Tuning a minibinder against the alpha subunit of a Negativicutes 2-oxoacid:acceptor oxidoreductase

The starting design is a 71-residue minibinder that lays its fourth strand alongside a strand of the target, the alpha subunit of a 2-oxoacid:acceptor oxidoreductase from Negativicutes (possibly just one domain of it). All structures and binding outcomes here are computed predictions, not laboratory measurements.

Target: MIKADKIEMRFSGFGGQGVVLASIIYGNALAKEGFNVIQTQAYGIEARGGASSGEVIYSKAIINHLHVTAPDVLLALSQEACDKYVKDVRAGGIVICDSYYIDVLPHRQDIEVYAAPLTEIAINEMGRELFTNTLSLGFINGIMNNVKLENLMAALVDQVGNKSKEENSRALALGYQKAQALLKK

Starting binder: DEEEEIEVEGIILEITLTDEGARVNLFRPDDDKPGEVVEASFYYLRSDYPDLSDEEFIEVVAEKVIELAQE

Structure prediction before any mutation:
């Protein structure tokens, strides 16, 4: 899976799961790492269907298109989002699934599927489901290793401020650790 | 912290200088899906444009975003 430094990421789930916010934060973190970045979303009455997504494209080179068309990385936080978007994933791409909400994992033989119960981990180890977004950011980074955790935390603080900073720092680190543990298998 | 707003044919840009260069926020109607708005953030590196002034840099990155938004 070698490309000319351009990587396309899609963050997806149900509306209200904060996947657009997650894409904004991760895009900002990539900019702090010194990439060119385009982060995109659509919203409105018609965009409030069952699946929601945020898009990130990053490269050391100038990016000449606005939208993700063939994700190298898909985060899926719901079964409906996974079903909708996995077919777009490029051969050799990565799909990260929240197995708390996704019972039927993708069956494509040409992709890498990383399944972890991200929502269950957020509930059990952070006490609240709302930390799933932050934990997922750390998990993606543990797989991709494309931003420093300090830059991911700085991007999070830029977007949501310093309230819950300790909890968000723990959630990022926890997600990272869970991803690294999975890779060791 | 410096913010500039530009509007061209239903496209609105907000441009903010960042530590790394500039963030250009784009807002435009989705031509294919009535009632939807496309929102995007573009991050450009100041180091890629070492010979430009800040004013020239802002102008160049705004032009690049407008070109992409009109496709």
């Amino acid at each position: 899976m070698i490309k000319a430094d351009k990587i396309e990421m899609r963050f997806s789930g149900f509306g209200g799961q904060g996947v657009v916010l997650a894409s904004i934060i991760y895009g900002n973190a990539l900019a702090k790492e010194g990439f060119n970045v385009i982060q995109t979303q659509a919203y409105g009455i018609e965009a409030r269907g069952g699946a929601s997504s945020g898009e990130v494209i990053y490269s050391k080179a100038i990016i000449n298109h606005l939208h993700v068309t063939a994700p190298d990385v898909l985060l899926a936080l719901s079964q409906e989002a996974c079903d909708k978007y996995v077919k777009d994933v490029r051969a050799g791409g990565i799909v990260i699934c929240d197995s708390y909400y996704i019972d039927v994992l993708p069956h494509r033989q040409d992709i890498e599927v990383y399944a972890a119960p991200l929502t269950e981990i957020a509930i059990n180890e952070m006490g609240r489901e709302l930390f799933t977004n932050t934990l997922s950011l750390g998990f993606i980074n543990g797989i991709m290793n494309n931003v420093k955790l300090e830059n991911l935390m700085a991007a999070l603080v830029d977007q949501v401020g310093n309230k819950s900073k300790e909890e968000n720092s723990r959630a990022l680190a926890l997600g990272y650790q869970k991803a690294q543990a999975l890779l060791k298998k | 912290d410096e913010e500039e707003e530009i509007e061209v044919e239903g496209i609105i840009l907000e441009i903010t200088l960042t530590d790394e260069g500039a963030r250009v926020n784009l807002f435009r109607p989705d031509d294919d899906k009535p009632g939807e708005v496309v929102e995007a953030s573009f991050y450009y590196l100041r180091s890629d444009y070492p010979d430009l002034s800040d004013e020239e840099f802002i102008e160049v990155v705004a032009e690049k975003v407008i070109e992409l938004a009109q496709e």

Binder Glu39, Ser41 and Tyr43 pair through backbone hydrogen bonds with target Gln41, Gln39 and Val37, respectively. Side chains along this strand reach a target helix around Ala31 and a loop at Gly34 and Phe35, while the binder's helix rests against target Asn64 and His65. Each step mutates the current lead and is compared with it. Mutations always refer to the binder.

The first step is V37Y/F42P/Y44F. Binder Val37 packs and pairs backbones with target Tyr43, Phe42 lies against target Ile38 and Leu66, and Tyr44 grazes target Asn36. Predicted binding is weaker, and the model cannot place the variant reliably. Proline lacks the backbone NH used in sheet pairing, so it may disrupt the strand, though the mutations cannot be separated.

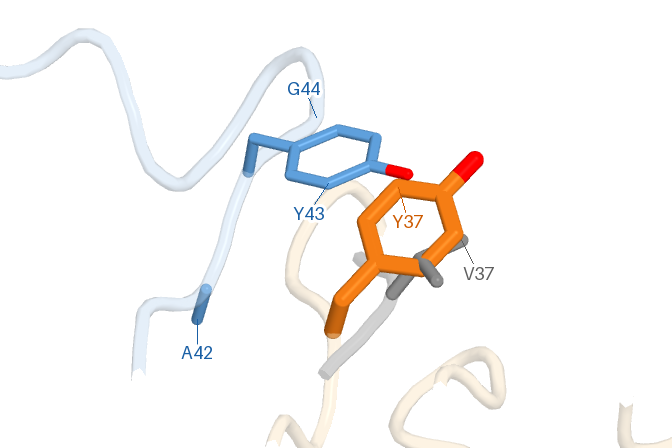
V37Y, overlaid on the earlier pose near target Ala42, Tyr43 and Gly44, with the old side chain gray, the new one orange and target residues blue. The close-ups each come from a single predicted structure, whose polar contacts are dashed; the text goes by what most predictions agree on, which may be fewer bonds.

Next comes P34N/E39Q/F42Y. Binder Pro34 has no stable contact, Glu39 hydrogen-bonds to target Gln41 and Tyr43, and Phe42 covers target Ile38 and Leu66. This variant scores below the starting design. Binder Tyr42 keeps the same partners and Asn34 finds none, but Gln39 retains only its backbone pairing. Binder Val37 and Leu68 also lose contacts, so a generally looser fit may be responsible.

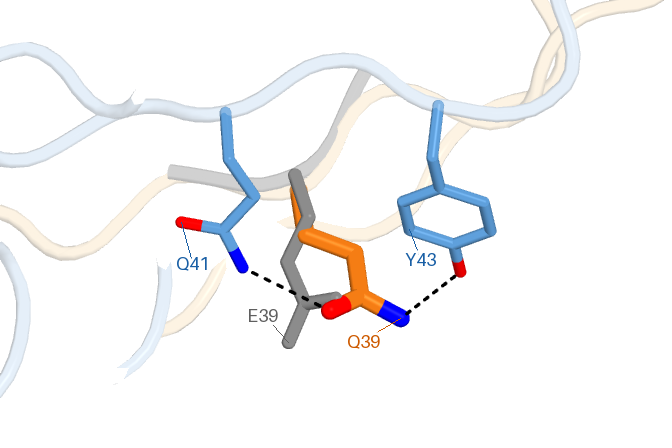
E39Q beside target Gln41 and Tyr43.

L45P replaces the leucine resting on target Gly34 and Phe35. The change is expected to hurt. The binder adopts a different pose, with Pro45 making no lasting contact. At this stage, the leucine's packing may be helping to hold the strand's end in place.

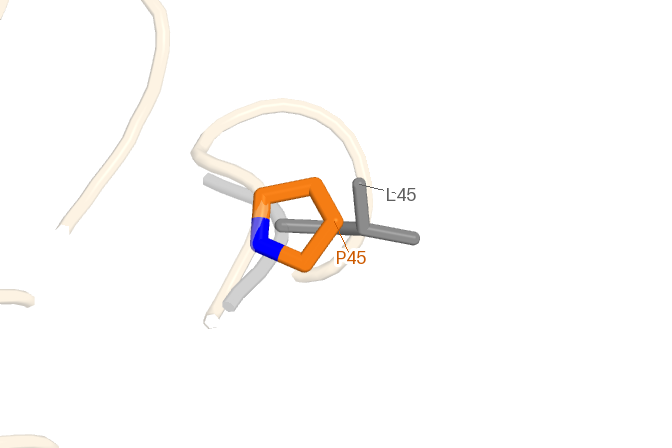
L45P, with the old binder overlaid on the new pose and no target residue near enough to draw.

In V38T/F42V/Y43Q, binder Val38 only brushes target Thr40 through Ala42, whereas Phe42 packs against target Ile38 and Leu66, and Tyr43 against target Asn28, Ala31 and Val37. The result is less likely to bind, by the model, and has no dependable pose. Removing both aromatic rings plausibly strips too much nonpolar surface from the middle of the interface.

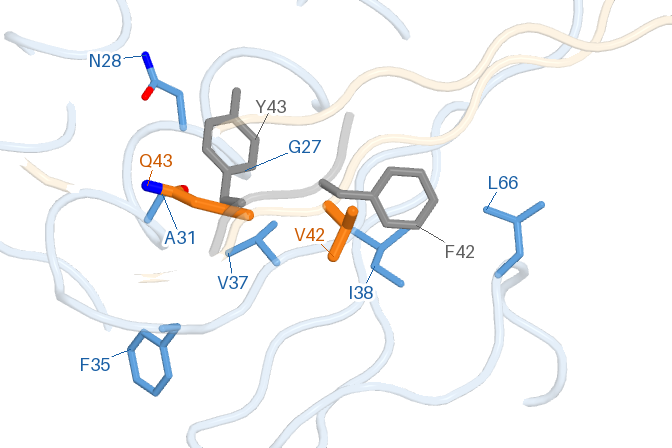
Y43Q and F42V, overlaid on the earlier pose near target Asn28, Ala31, Val37, Ile38 and Leu66.

D48N changes an aspartate in the loop after the pairing strand, where it only just reaches target Asn36. Predicted binding is much stronger, and this becomes the current lead. Binder Asn48 hydrogen-bonds to target Asn36 and, along with binder Tyr49, packs on target Ile62. Farther away, binder Val38 gains a backbone hydrogen bond to target Gln41, while Glu36, Val37 and Glu39 of the binder lose contacts. Shedding the charge may be the key, since a carboxylate is costly to pull out of water beside a nonpolar side chain.

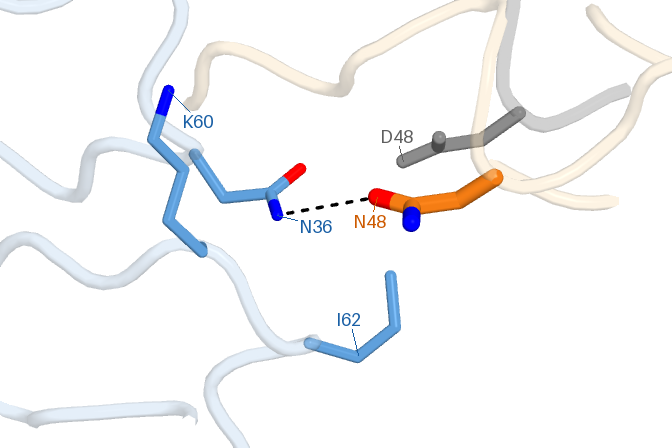
D48N with target Asn36, Lys60 and Ile62.

The following step is Y43F/L45F/L68V. Binder Tyr43 sits on target Asn28, Ala31 and Val37, Leu45 on target Gly34 through Asn36, and Leu68 on target Asn64 and His65. It scores far below the current lead, with no trustworthy pose to inspect. A bulky ring at 45 might crowd the target loop, or the shorter valine might leave the binder's helix unsupported.

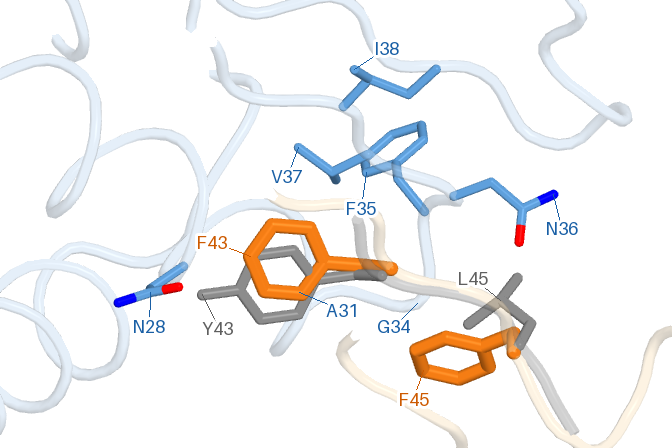
Y43F and L45F near target Asn28, Ala31, Gly34, Phe35, Asn36 and Val37.

With G21Y/S41T/L45Q, the residues replaced are Gly21, which has no regular contact, Ser41, paired with target Gln39, and Leu45, on target Gly34 through Asn36. The combination is predicted to be beneficial, and all three mutations join D48N in the current lead. Binder Tyr21 now packs on target Ala31, and Thr41 preserves the pairing. Gln45 still lies on the loop and adds hydrogen bonds to the backbone of target Ala31 and Phe35, although binder Glu20 and Ala40 lose some packing. An amide suits exposed backbone and threonine favors strands, but any of the three could account for the gain.

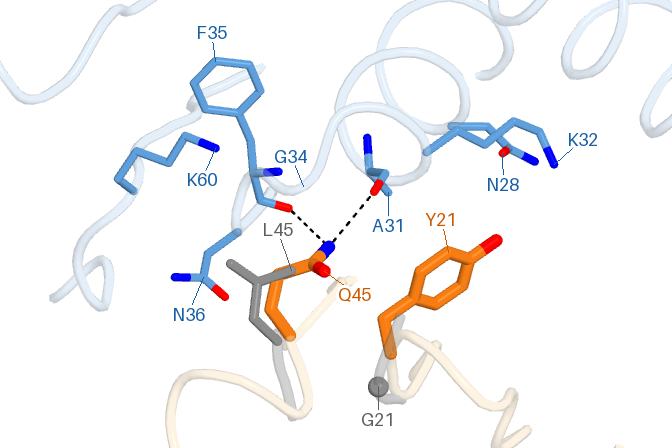
L45Q and G21Y around target Ala31, Lys32, Gly34 and Phe35.

E39H/Y43H/E71Y alters the tyrosine on target Asn28, Ala31 and Val37, plus two glutamates that now merely skim the target, Glu39 at Thr40 and Gln41, and Glu71 at Asn64. By the model, the variant is less likely to bind. Binder His43 keeps its backbone pairing but packs only on target Ala31, His39 stays marginal, and Tyr71 has no steady partner. Binder Val38 also loses its hydrogen bond. The smaller, more polar ring at 43 probably covers its patch less well.

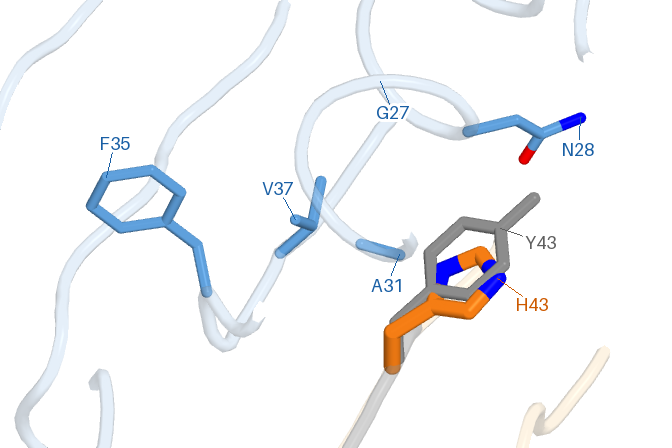
Y43H with target Asn28, Ala31 and Val37.

E39D/S47E/Y49F involves the lightly engaged Glu39, Ser47 with no stable contact, and Tyr49 on target Ile62. The predicted effect is neutral, so the current lead stays. Binder Asp39 packs on target Tyr43, Glu47 brushes target Gly34, and Phe49 still meets target Ile62, suggesting that the hydroxyl at 49 is dispensable.

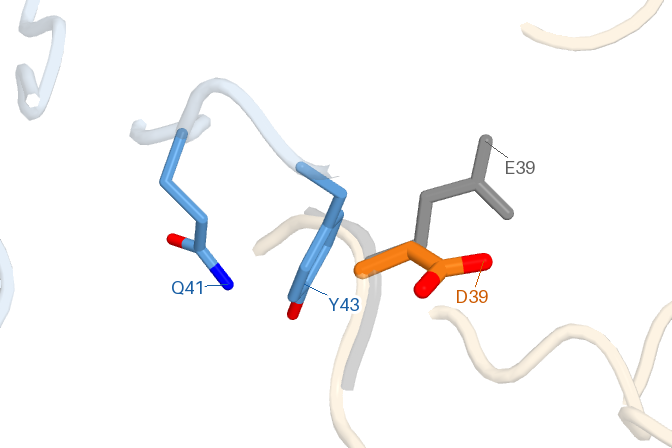
E39D next to target Gln41 and Tyr43.

E39Q/Y43W/Q45A again changes the peripheral Glu39, together with Tyr43 on the patch around target Ala31 and Gln45, which bonds to target backbone. Predicted binding is much weaker. Binder Trp43 extends to target Gly27 and Gln39, Ala45 loses the side-chain hydrogen bonds, and the binder's Gln39 remains marginal. Binder Asn48 and Tyr49 leave target Ile62, and Val38 loses its bond to target Gln41. The larger ring may shift the whole strand, so touching more residues need not mean a better fit.

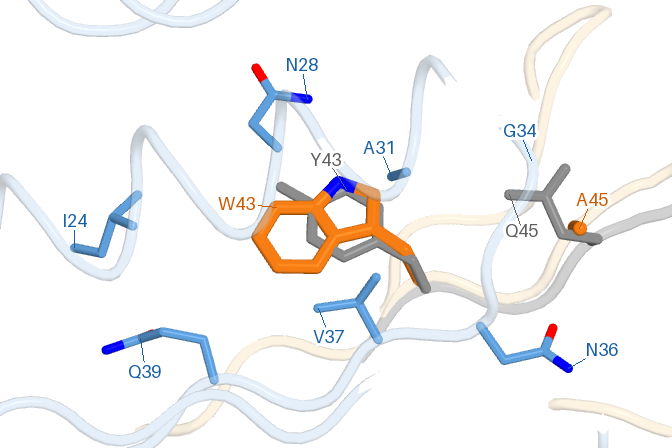
Y43W and Q45A among target Asn28, Ala31, Gly34, Asn36, Val37 and Gln39.

V60T changes a residue of the binder's helix that has no consistent target contact. It scores about level with the current lead and is not kept. Threonine is similar in shape and likewise stays clear of the target, which probably explains the indifference.

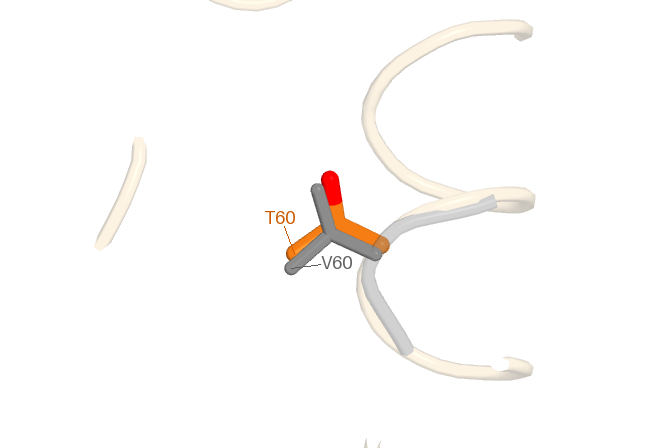
V60T, with no target residue close enough to show.

In E39D/Q45P/E71Q, both glutamates have only glancing contacts, while Gln45 bonds to the backbone of target Ala31 and Phe35. Predicted binding is essentially unchanged, and the current lead stands. Binder Pro45 packs on target Gly34 through Asn36 without hydrogen bonds, Gln71 bonds to the backbone of target Asn64, and Asp39 still only grazes. Binder Asn48 and Tyr49 lose their contacts. Unlike in L45P, proline stays on the loop here, so its effect seems to depend on the surrounding sequence. The new bond at 71 may also offset the losses.

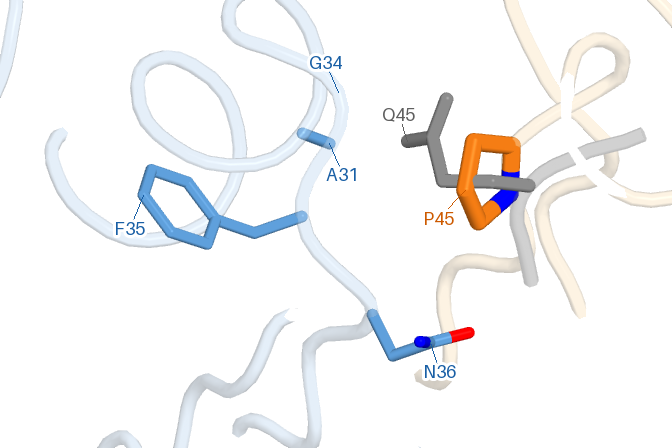
Q45P against target Ala31, Gly34, Phe35 and Asn36.

E36D shortens a binder loop residue that no longer holds any steady contact. It is expected neither to help nor to hurt, and is left out. The aspartate finds no partner either, as might be expected for a side chain left in solvent.

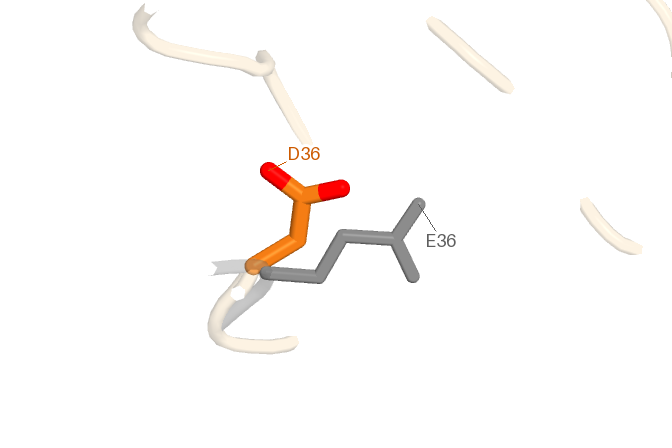
E36D, with no target residue within drawing range.

Y43F, on its own, removes the hydroxyl from the ring lying on target Asn28, Ala31 and Val37. The model rates it about the same as the current lead, which keeps tyrosine. Phenylalanine preserves the packing and backbone pairing, so the ring appears to be what counts. This also points to L45F, L68V or the combination as the source of the earlier drop with Y43F/L45F/L68V.

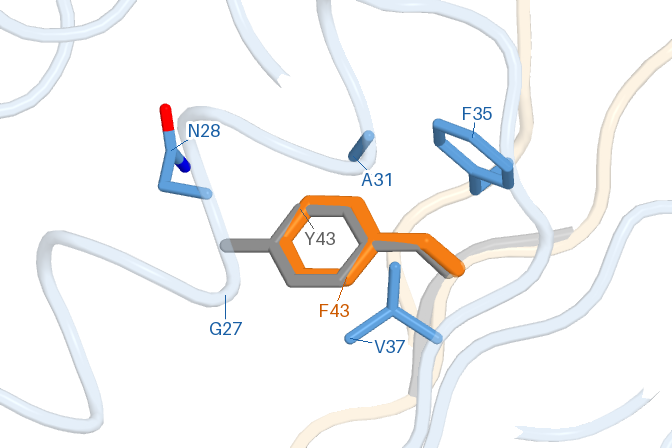
Y43F with target Asn28, Ala31 and Val37.

N48G removes the side chain that bonds to target Asn36 and packs on target Ile62. This is predicted to be neutral and is not carried forward. Gly48 makes no lasting contact, and binder Tyr49 and Lys64 also come off target Ile62. Since these losses cost so little, D48N probably helped more by removing aspartate than by adding contacts.

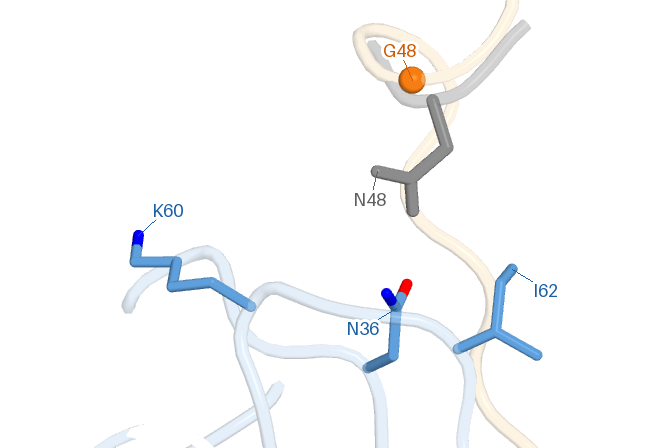
N48G near target Asn36, Lys60 and Ile62.

Y21Q/V38T/A40T replaces Tyr21 on target Ala31, Val38 with its backbone bond to target Gln41, and Ala40, which skims target Gln39 and Thr40. The variant scores below the current lead. Binder Gln21 hardly reaches target Ala31, Thr38 packs on target Ala42, and the binder's Thr40 hydrogen-bonds to the target's Thr40. Binder Val37 and Glu39 regain hydrogen bonds while Asn48 and Tyr49 leave target Ile62. Losing the ring at 21 may matter, but these mixed changes give no clear explanation.

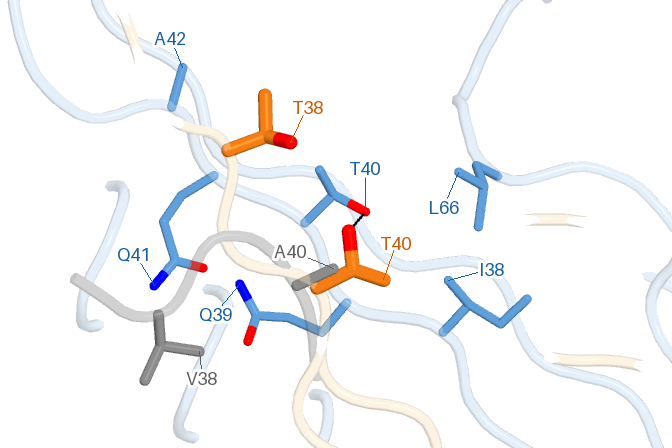
A40T and V38T along target Gln39, Thr40, Gln41 and Ala42.

The best design overall is therefore G21Y/S41T/L45Q/D48N, with a confidently modelled interface and much stronger predicted binding than the start.

Final binder: DEEEEIEVEGIILEITLTDEYARVNLFRPDDDKPGEVVEATFYYQRSNYPDLSDEEFIEVVAEKVIELAQE

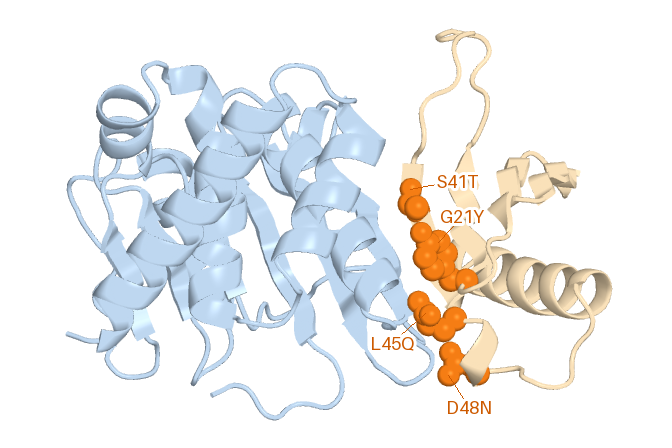
The final complex, with the target pale blue, the binder pale orange and the side chains that differ from the start as orange spheres.

For this target, the predictions favor a binder strand that pairs through positions 41 and 43 with target Gln39 and Val37. They favor phenylalanine at 42 over target Ile38 and Leu66, and tyrosine or phenylalanine at 43 over target Asn28, Ala31 and Val37. Variants with proline, valine or tyrosine at 42, or glutamine, histidine or tryptophan at 43, all score lower, though each carries other mutations too.

Around that core, the favored set is tyrosine at 21, threonine at 41 and glutamine at 45, with leucine retained at 68 against target Asn64 and His65. Position 45 seems to need a snug fit on target Gly34 and Phe35, with phenylalanine and alanine suspect and proline dependent on context. Binder positions 36 and 60 tolerate conservative swaps. The clearest thing to avoid is aspartate at 48, near target Asn36 and Ile62, where uncharged asparagine and glycine are predicted to serve about equally well.